The starting design is an antibody Fv modelled against a STAS domain-containing protein from Betaproteobacteria. It sits on a largely helical face of the target, with CDR-H2 supplying much of the contact and CDR-H3 and CDR-L3 alongside. Every structure and binding effect described here is computed, not measured.

Target sequence: MEINQDKWSFSGDYTFNEIPIHIEQLNQTSIDNPIILDFTKLKNIDTSLLSFIFEIKRKANLSNQSVKLSKIPKNLINLASLYGVEKYLK

Starting design: VH: QVQLVQSGSEVKKPGASVKVSCKASGYILSKYATSWVRQAPGQGLEWMGWINEKLRIAKYGNNLQGRVTVTTDTSTATAYMEVRSLTSDDTAVYYCARFNIDIDKSSIDVWGQGTLVTVSS VL: DVVMTQSPLSLPVTLGQPASISCRSSQSSLQSDGVIILNWFQQRPGQSPRRLIYKISNRDSGVPDRFSGSGSGTTFTLKISRVEAEDVGIYYCMQHKGGRLTFGQGTKVEIK

Structure prediction before any mutation:
């Protein structure tokens, strides 16, 4: 994912195979301000992306920072709905 | 090759607890939810709950909420289901099942062999 | 909560004849808030259930083509074009919505 100040951009595929690299990046990233997750260029997803978004939210909460999601694609909303957690994508 | 193998049958007294294990092989347990479904003698299937460890989410059926806990141990590829405060109404075959939550194919696709739990005084 | 109602609950059938099982969801028009996943399972005597149909009409791998699923809205149907002896068992519909699973009561298919 590309981080530009407070905007975290997600482009391409975010499935089981890609997510470990992004987890390592998250572990090395401090969240010191409110951030926006931008999904404009997101393509293929699975549950691994959804779990990664929740990891970002948990890390931000430890620093009392908000996370906003922008341009959420329909397939991500549908996947969250299947898990009954759609409301947490706001 | 995908397989779920459950622990053996149990006989319990009312008021006790039971914990059923479900060992997964041929797939990565944490990539899926594990669902639990029970079937009382001569009755239909009743969904009890599921857990997805990666999401840290468990969901439960309405009728058993509060008495049922589902967990996983990824290091042993084993899922667990516990029912507390048993009554004779809890006598059933308990199934674990792989729950593939997916946009296109969301379904329970692999079932364990079932574990008979008998609650009698 | 969603209630899934199957009909009939008992279905005696002559070998080689068709069988039809209906499943109705209590939520009459609600495919609009996301994906509603409807599946069919077969449970042969003394066995665990197995998946037959996922997403209303898609046969699972290894399921004979005499099985078909259809439906829309709140009403869904499983058909067996020609019942064989191995089709004896109980058939369940299941809906998956909002993280929750609901089974129909089951339909017992038996040879008369």
């Amino acid at each position: 994912m590309e981080i530009n100040q407070d905007k975290w951009s997600f482009s391409g595929d975010y499935t089981f195979n890609e997510i470990p690299i992004h987890i390592e990046q998250l572990n090395q990233t401090s969240i010191d301000n409110p951030i926006i997750l931008d999904f404009t260029k997101l393509k293929n997803i699975d549950t691994s992306l959804l779990s990664f978004i929740f990891e970002i939210k948990r890390k931000a909460n430890l620093s009392n920072q908000s996370v906003k999601l922008s341009k959420i694609p329909k397939n991500l909303i549908n996947l969250a709905s299947l898990y009954g957690v759609e409301k947490y994508l706001k | 090759q995908v397989q779920l193998v459950q622990s053996g049958s149990e006989v319990k007294k009312p008021g006790a607890s039971v914990k059923v294990s479900c060992k997964a092989s041929g797939y990565i347990l944490s990539k899926y939810a594990t669902s639990w479904v029970r079937q009382a003698p001569g009755q239909g299937l009743e969904w009890m709950g599921w857990i997805n460890e990666k999401l840290r989410i468990a969901k439960y059926g309405n009728n058993l909420q509060g008495r049922v806990t589902v967990t996983t141990d990824t290091s042993t590829a084993t899922a667990y289901m516990e029912v507390r405060s048993l009554t004779s109404d809890d006598t059933a075959v308990y199934y674990c099942a792989r729950f593939n939550i997916d946009i296109d194919k969301s379904s329970i696709d692999v079932w364990g062999q079932g574990t008979l739990v008998t609650v009698s005084s | 909560d969603v209630v899934m109602t199957q009909s009939p609950l008992s279905l005696p059938v002559t070998l080689g004849q068709p069988a039809s099982i209906s499943c109705r969801s209590s939520q009459s028009s609600l495919q609009s808030d996301g994906v509603i996943i409807l599946n069919w399972f077969q449970q042969r005597p003394g066995q665990s259930p197995r998946r037959l149909i996922y997403k209303i009409s898609n046969r699972d791998s290894g399921v004979p083509d005499r099985f078909s699923g259809s439906g829309s809205g709140t009403t869904f149907t499983l058909k067996i074009s020609r019942v064989e002896a191995e089709d004896v068992g109980i058939y369940y519909c299941m809906q998956h919505k909002g993280g929750r699973l609901t089974f129909g009561q089951g339909t017992k298919v038996e040879i008369k």

Binder residues carry H: for the heavy chain or L: for the light chain, and target residues have no prefix. Numbering is sequential along each chain. Each round mutates the working design, the best so far, which is replaced only when a variant improves on it.

## Round 1: H:K59Y

H:K59, in CDR-H2, rests against G84 and hydrogen-bonds to its backbone. Is the H:K59Y variant predicted to retain, exceed or fall short of the working design's binding?

It falls far short, and the model cannot place it reliably on the target. A flexible lysine can probably reach this loop's backbone in a way that a rigid tyrosine ring cannot.

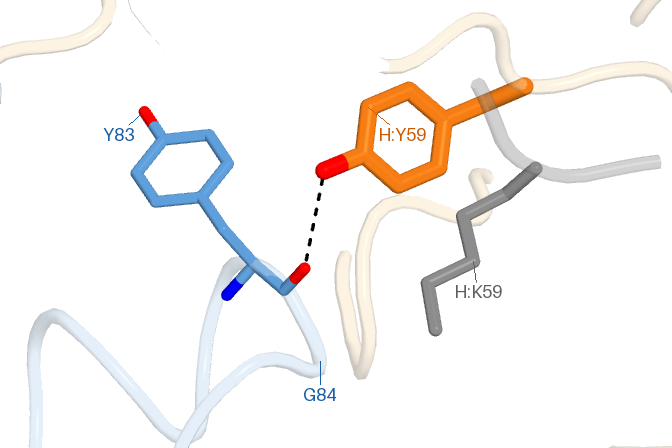
H:K59Y beside Y83 and G84, with the old side chain in gray, the new one in orange and target residues in blue. These views use one predicted model apiece and draw its polar contacts as dashes; the text follows the consensus of the predictions, so the two can differ.

## Round 2: L:G99K

L:G99, in CDR-L3, makes a backbone-to-backbone hydrogen bond with L82. Would L:G99K tighten or loosen the predicted grip?

Loosen it greatly, leaving no dependable binding mode. Such a close approach between backbones may leave little room for a side chain.

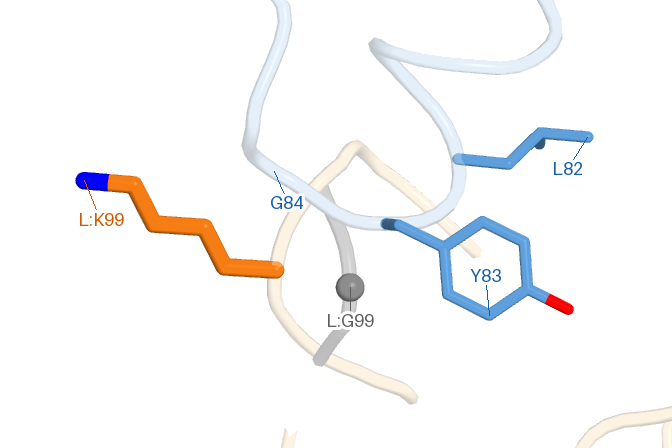
L:G99K with L82, Y83 and G84.

## Round 3: H:W50V, H:D102A, L:G99Q

H:W50 lies against Y83, H:D102 grazes L82, and L:G99 bonds to the L82 backbone. Judge the variant with H:W50V, H:D102A and L:G99Q: does predicted binding drop?

Yes, steeply, and its placement becomes uncertain. Losing the broad tryptophan ring and crowding the glycine site are both plausible causes, but this round cannot separate the mutations.

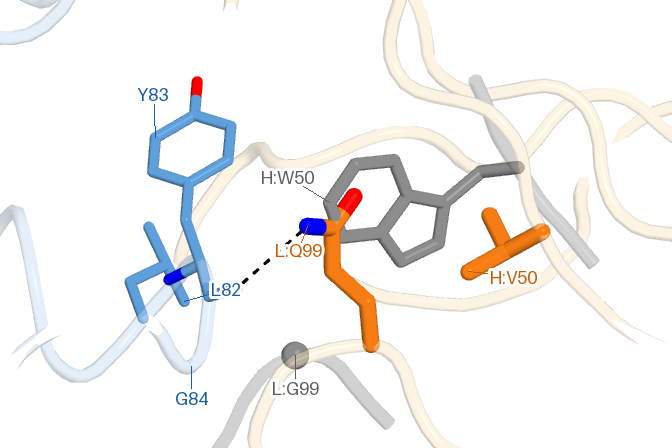
L:G99Q and H:W50V near L82, Y83 and G84.

## Round 4: L:G99A

L:G99A adds just a methyl group to the glycine that bonds with L82. Is it a predicted improvement or a regression?

A large regression, with no trustworthy pose. Since alanine fares as poorly as lysine, the position probably needs glycine itself, for its small size or the backbone angles it allows.

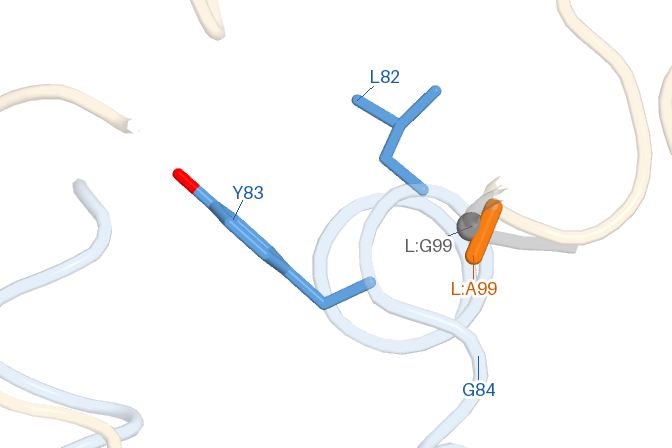
L:G99A with L82, Y83 and G84.

## Round 5: H:R56Y

H:R56, in CDR-H2, forms a salt bridge with E55 and lies against the similarly charged R58. What does H:R56Y do to predicted affinity?

It lowers it sharply, and the model finds no convincing fit. Tyrosine cannot form the salt bridge, which seems to matter more than any relief from repulsion by R58.

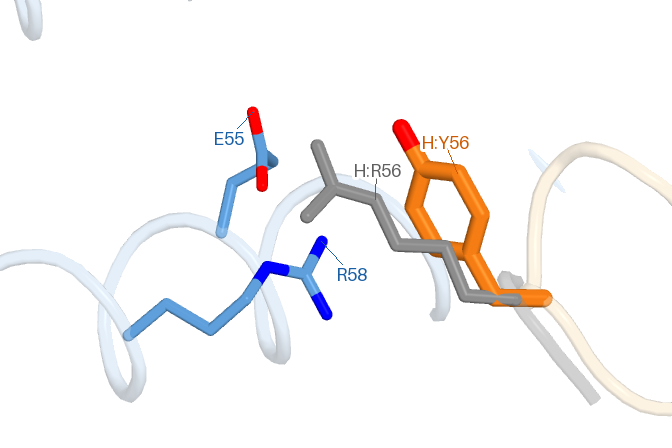
H:R56Y with E55 and R58.

## Round 6: L:D33N, L:G34F, L:I37L

In CDR-L1, L:D33 brushes S81, L:G34 brushes N78 and L:I37 brushes L82. With L:D33N, L:G34F and L:I37L, does predicted binding match, exceed or trail the working design's?

It trails far behind, without a reliable pose. Such faint original contacts do not explain the loss, and no single mutation can be blamed.

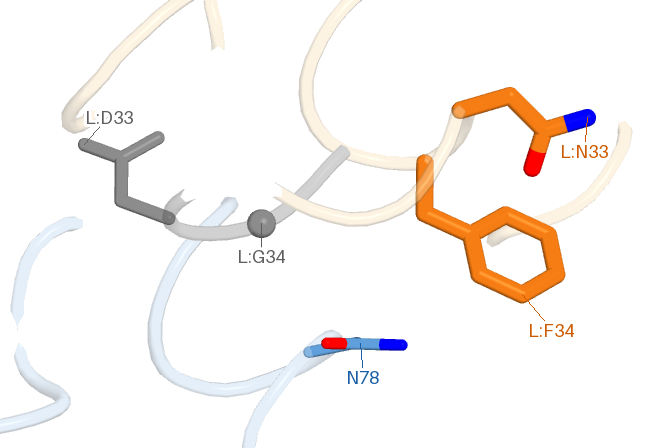
L:D33N and L:G34F near N78, with the variant laid onto the earlier design's pose.

## Round 7: H:N52S

H:N52, in CDR-H2, sits against Y83. Would H:N52S tighten or loosen the modelled grip?

Neither, likely, so the working design keeps its asparagine. Serine makes no lasting target contact, H:I28 leaves F16 and H:L55 leaves T47. Meanwhile H:K54 settles against T47 and hydrogen-bonds to it, which may offset those losses.

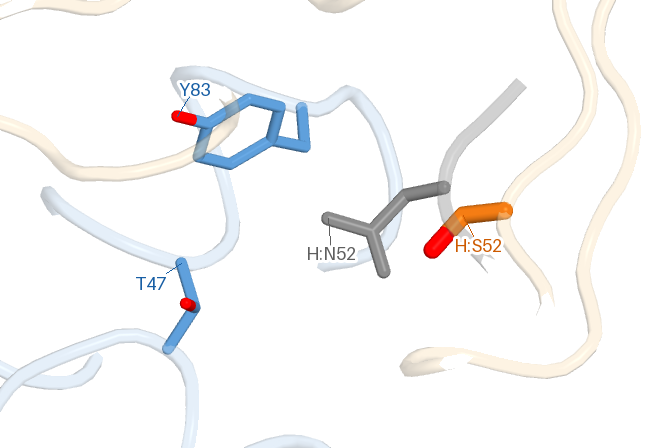
H:N52S with T47 and Y83.

## Round 8: H:W50I

H:W50 sets its aromatic ring against Y83. Judge H:W50I: does computed binding drop?

Yes, heavily, and no well-defined complex emerges. Greasiness alone appears insufficient, since isoleucine, like the earlier valine, lacks the broad flat surface that tryptophan offers Y83.

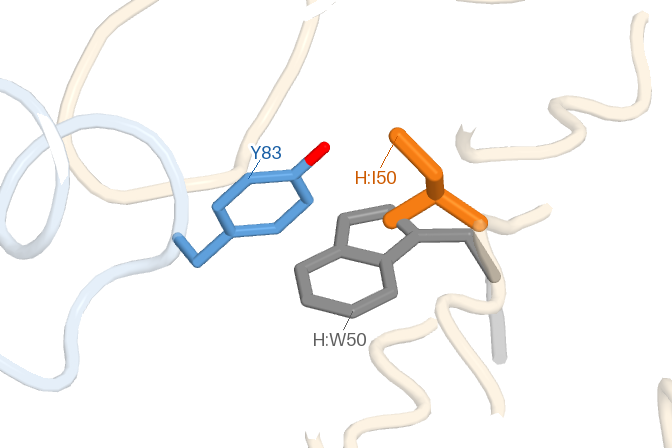
H:W50I beside Y83.

## Round 9: H:L55H

H:L55, in CDR-H2, nestles among T47, L50, S51, F54 and Y83. In predicted binding, is H:L55H an improvement or a regression?

A severe regression, with the binder's position left in doubt. This largely nonpolar pocket probably suits leucine better than a flat, polar imidazole.

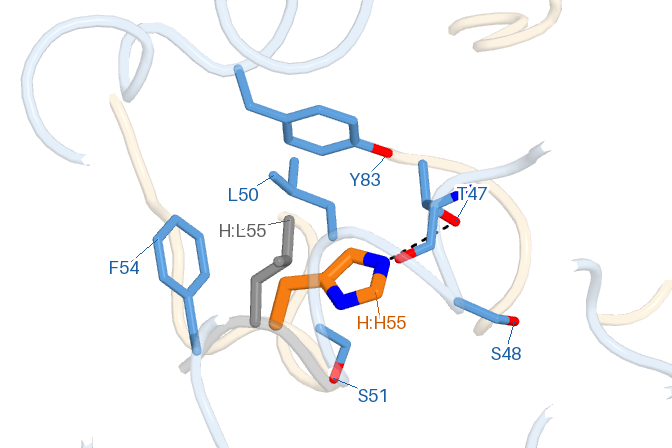
H:L55H among T47, S48, L50, S51, F54 and Y83.

## Round 10: H:N52W, H:L55K, L:V35I

H:N52 contacts Y83, H:L55 fills the pocket beside F54, and L:V35 skims N78 and L82. What do H:N52W, H:L55K and L:V35I together do to expected affinity?

They lower it greatly, and no credible pose remains. A charge in the pocket or a bulky ring beside Y83 could be responsible, though neither is tested alone.

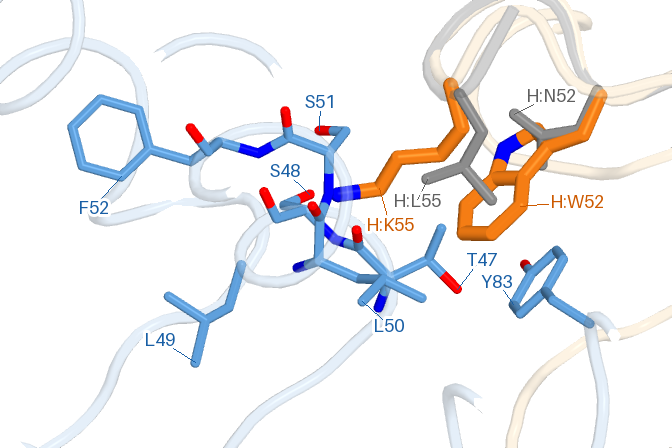
H:L55K and H:N52W near T47, L50, S51 and Y83, with the variant laid onto the earlier design's pose.

## Round 11: H:L55V, H:I103F, L:I37G

H:L55 occupies its pocket, H:I103 in CDR-H3 leans on N75, and L:I37 grazes L82. Is the variant with H:L55V, H:I103F and L:I37G predicted to retain, exceed or fall short of the working design's binding?

It falls short by a wide margin and cannot be placed with confidence. Valine may be too short to fill the pocket, but either accompanying mutation could also contribute.

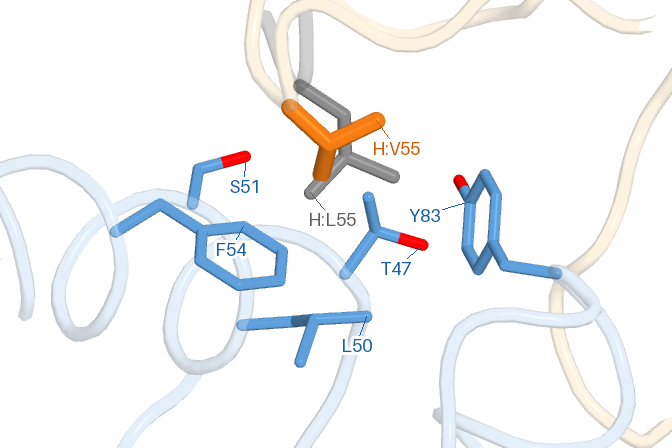
H:L55V among T47, L50, S51, F54 and Y83.

## Round 12: H:N52Y, H:S106D, L:I37L

H:N52 meets Y83, while H:S106 and L:I37 only just reach L82. Would H:N52Y, H:S106D and L:I37L tighten or loosen the predicted grip?

Loosen it severely, with no settled binding mode. Serine is tolerated at H:52 while both variants with an aromatic there fare badly, which hints at limited space. Both carry other mutations, however, including here a charge near the nonpolar L82.

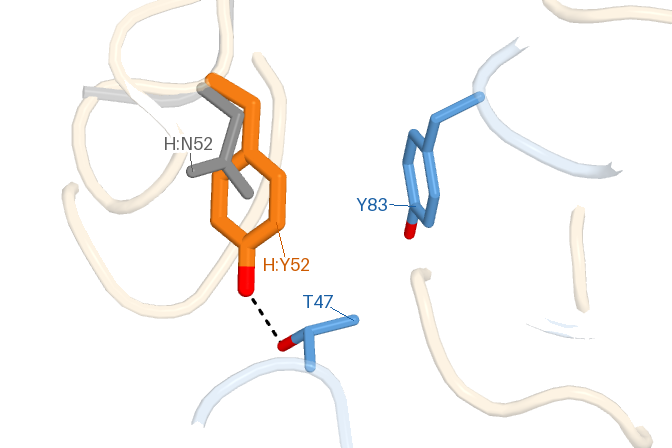
H:N52Y with T47 and Y83.

## Round 13: H:R56Y, H:I101T, H:I103V

H:R56 pairs with E55, H:I101 lies against L82 and Y83, and H:I103 touches N75. Judge the combination of H:R56Y, H:I101T and H:I103V: does modelled binding drop?

Yes, a great deal, and the pose is unreliable. H:R56Y causes a large loss by itself, so this says little about the smaller CDR-H3 side chains.

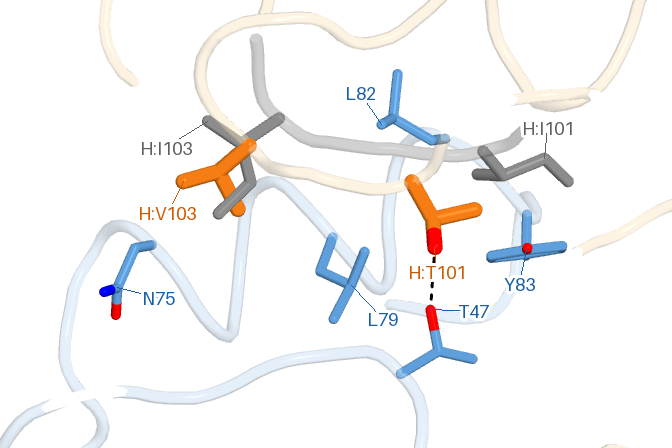
H:I101T and H:I103V near T47, N75, L79, L82 and Y83.

## Round 14: H:K54L, L:G34R, L:H96N

H:K54 lightly touches S51 and R58, and L:G34 brushes N78. L:H96 rests on L82 and hydrogen-bonds to its backbone. Are H:K54L, L:G34R and L:H96N together a predicted improvement or a regression?

An improvement, and all three enter the working design. H:L54 lies against T47, S48 and S51, with a backbone hydrogen bond to S51. L:R34 forms a salt bridge with E86, while L:N96 keeps the bond to L82 but gives up the packing. Closer packing and the new charge pair may both help, though the credit cannot be divided.

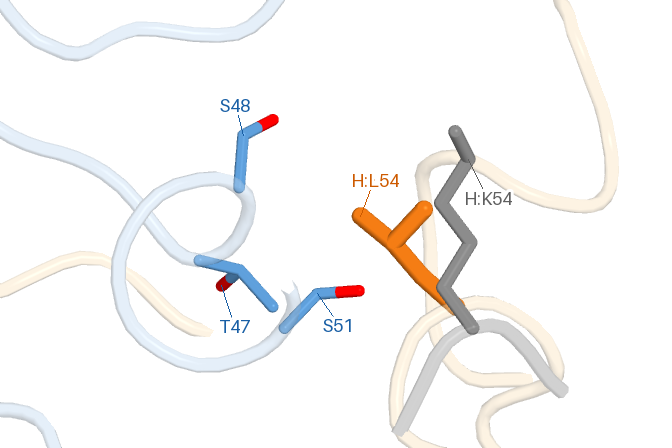
H:K54L with T47, S48 and S51.

## Round 15: H:F99L

H:F99, in CDR-H3, has no persistent contact with the target. What does H:F99L do to predicted affinity?

It raises it greatly, and the mutation is carried forward. The leucine makes no steady contact either, but H:I101 gains backbone hydrogen bonds to T47 and Y83, and H:L55 gains one to R58. The effect appears indirect: a smaller side chain may let the loops settle more closely onto the target.

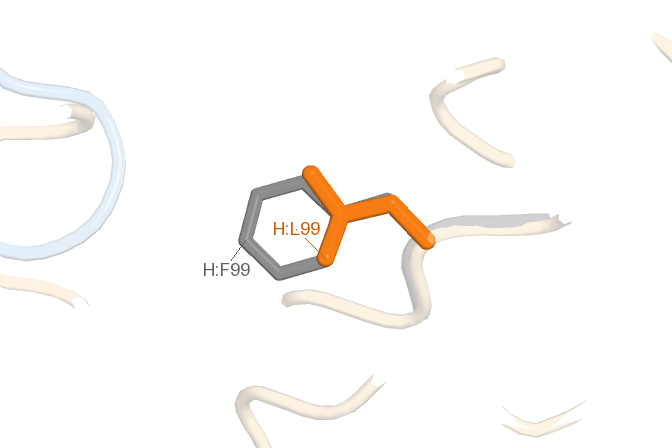
H:F99L, with no target residue close enough to be drawn.

## Round 16: H:K31S, H:I101N, H:I103L

H:K31 rests on F16. H:I101 lies against L82 and Y83, with backbone bonds to T47 and Y83, while H:I103 contacts I45, N75 and L79. With H:K31S, H:I101N and H:I103L, does predicted binding match, exceed or trail the working design's?

It trails far behind. H:S31 and H:N101 hydrogen-bond to T47 but lose the packing on F16, L82 and Y83, and H:L103 trades I45 for N78. H:K59 gains a bond to the Y83 backbone but no longer rests on G84, and H:L55 loses its bond to R58. The new polar contacts probably cannot repay the lost nonpolar ones, although no mutation is isolated.

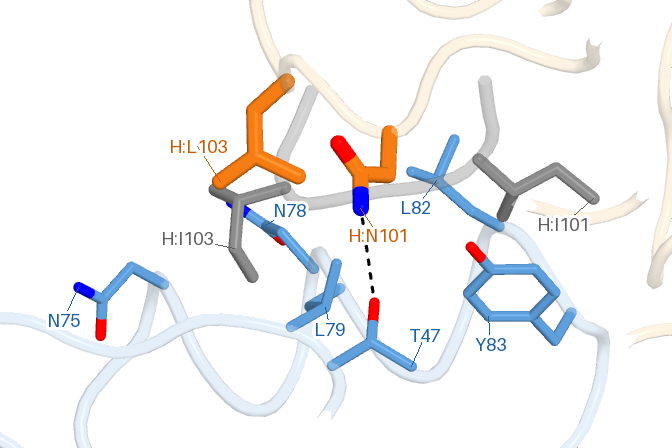
H:I103L and H:I101N near T47, N75, N78, L79, L82 and Y83, with the old binder laid onto the new pose.

## What the target wants

The best design comes from round 15 and carries H:K54L, H:F99L, L:G34R and L:H96N. It has a confidently modelled interface and is predicted to bind far better than the start.

Final design: VH: QVQLVQSGSEVKKPGASVKVSCKASGYILSKYATSWVRQAPGQGLEWMGWINELLRIAKYGNNLQGRVTVTTDTSTATAYMEVRSLTSDDTAVYYCARLNIDIDKSSIDVWGQGTLVTVSS VL: DVVMTQSPLSLPVTLGQPASISCRSSQSSLQSDRVIILNWFQQRPGQSPRRLIYKISNRDSGVPDRFSGSGSGTTFTLKISRVEAEDVGIYYCMQNKGGRLTFGQGTKVEIK

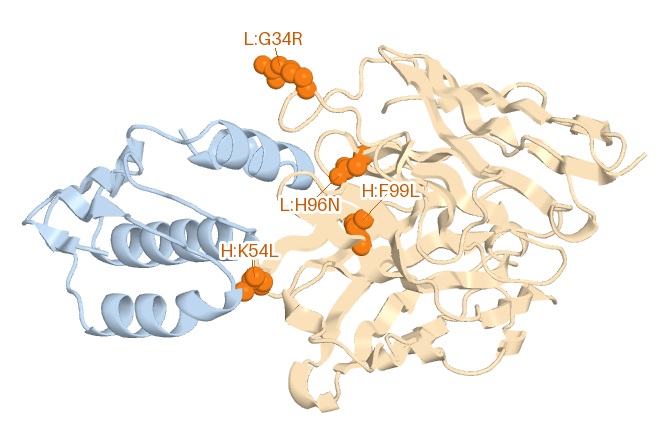
The whole final complex, with the target in pale blue, the binder in pale orange and side chains that differ from the start as orange spheres.

The predictions favor nonpolar cover around L82, Y83 and the pocket beside F54: tryptophan at H:50, leucine at H:55 and, less certainly, isoleucines at H:101 and H:103. Around that core, they favor arginine at H:56 for E55, lysine at H:59 for the G84 backbone, and glycine at L:99 for the L82 backbone. H:52 accepts asparagine, which finally hydrogen-bonds to Y83, or serine.

Leucine is favored over phenylalanine at H:99, away from the contact surface. H:L54, L:R34 and L:N96 are supported only as a set, and the E86 salt bridge is not among the final design's contacts.

The predictions argue against adding a side chain at L:99, shrinking H:W50, putting polar residues at H:55, or replacing H:R56 or H:K59 with tyrosine. More tentatively, they disfavor aromatics at H:52 and trading nonpolar packing for hydrogen bonds.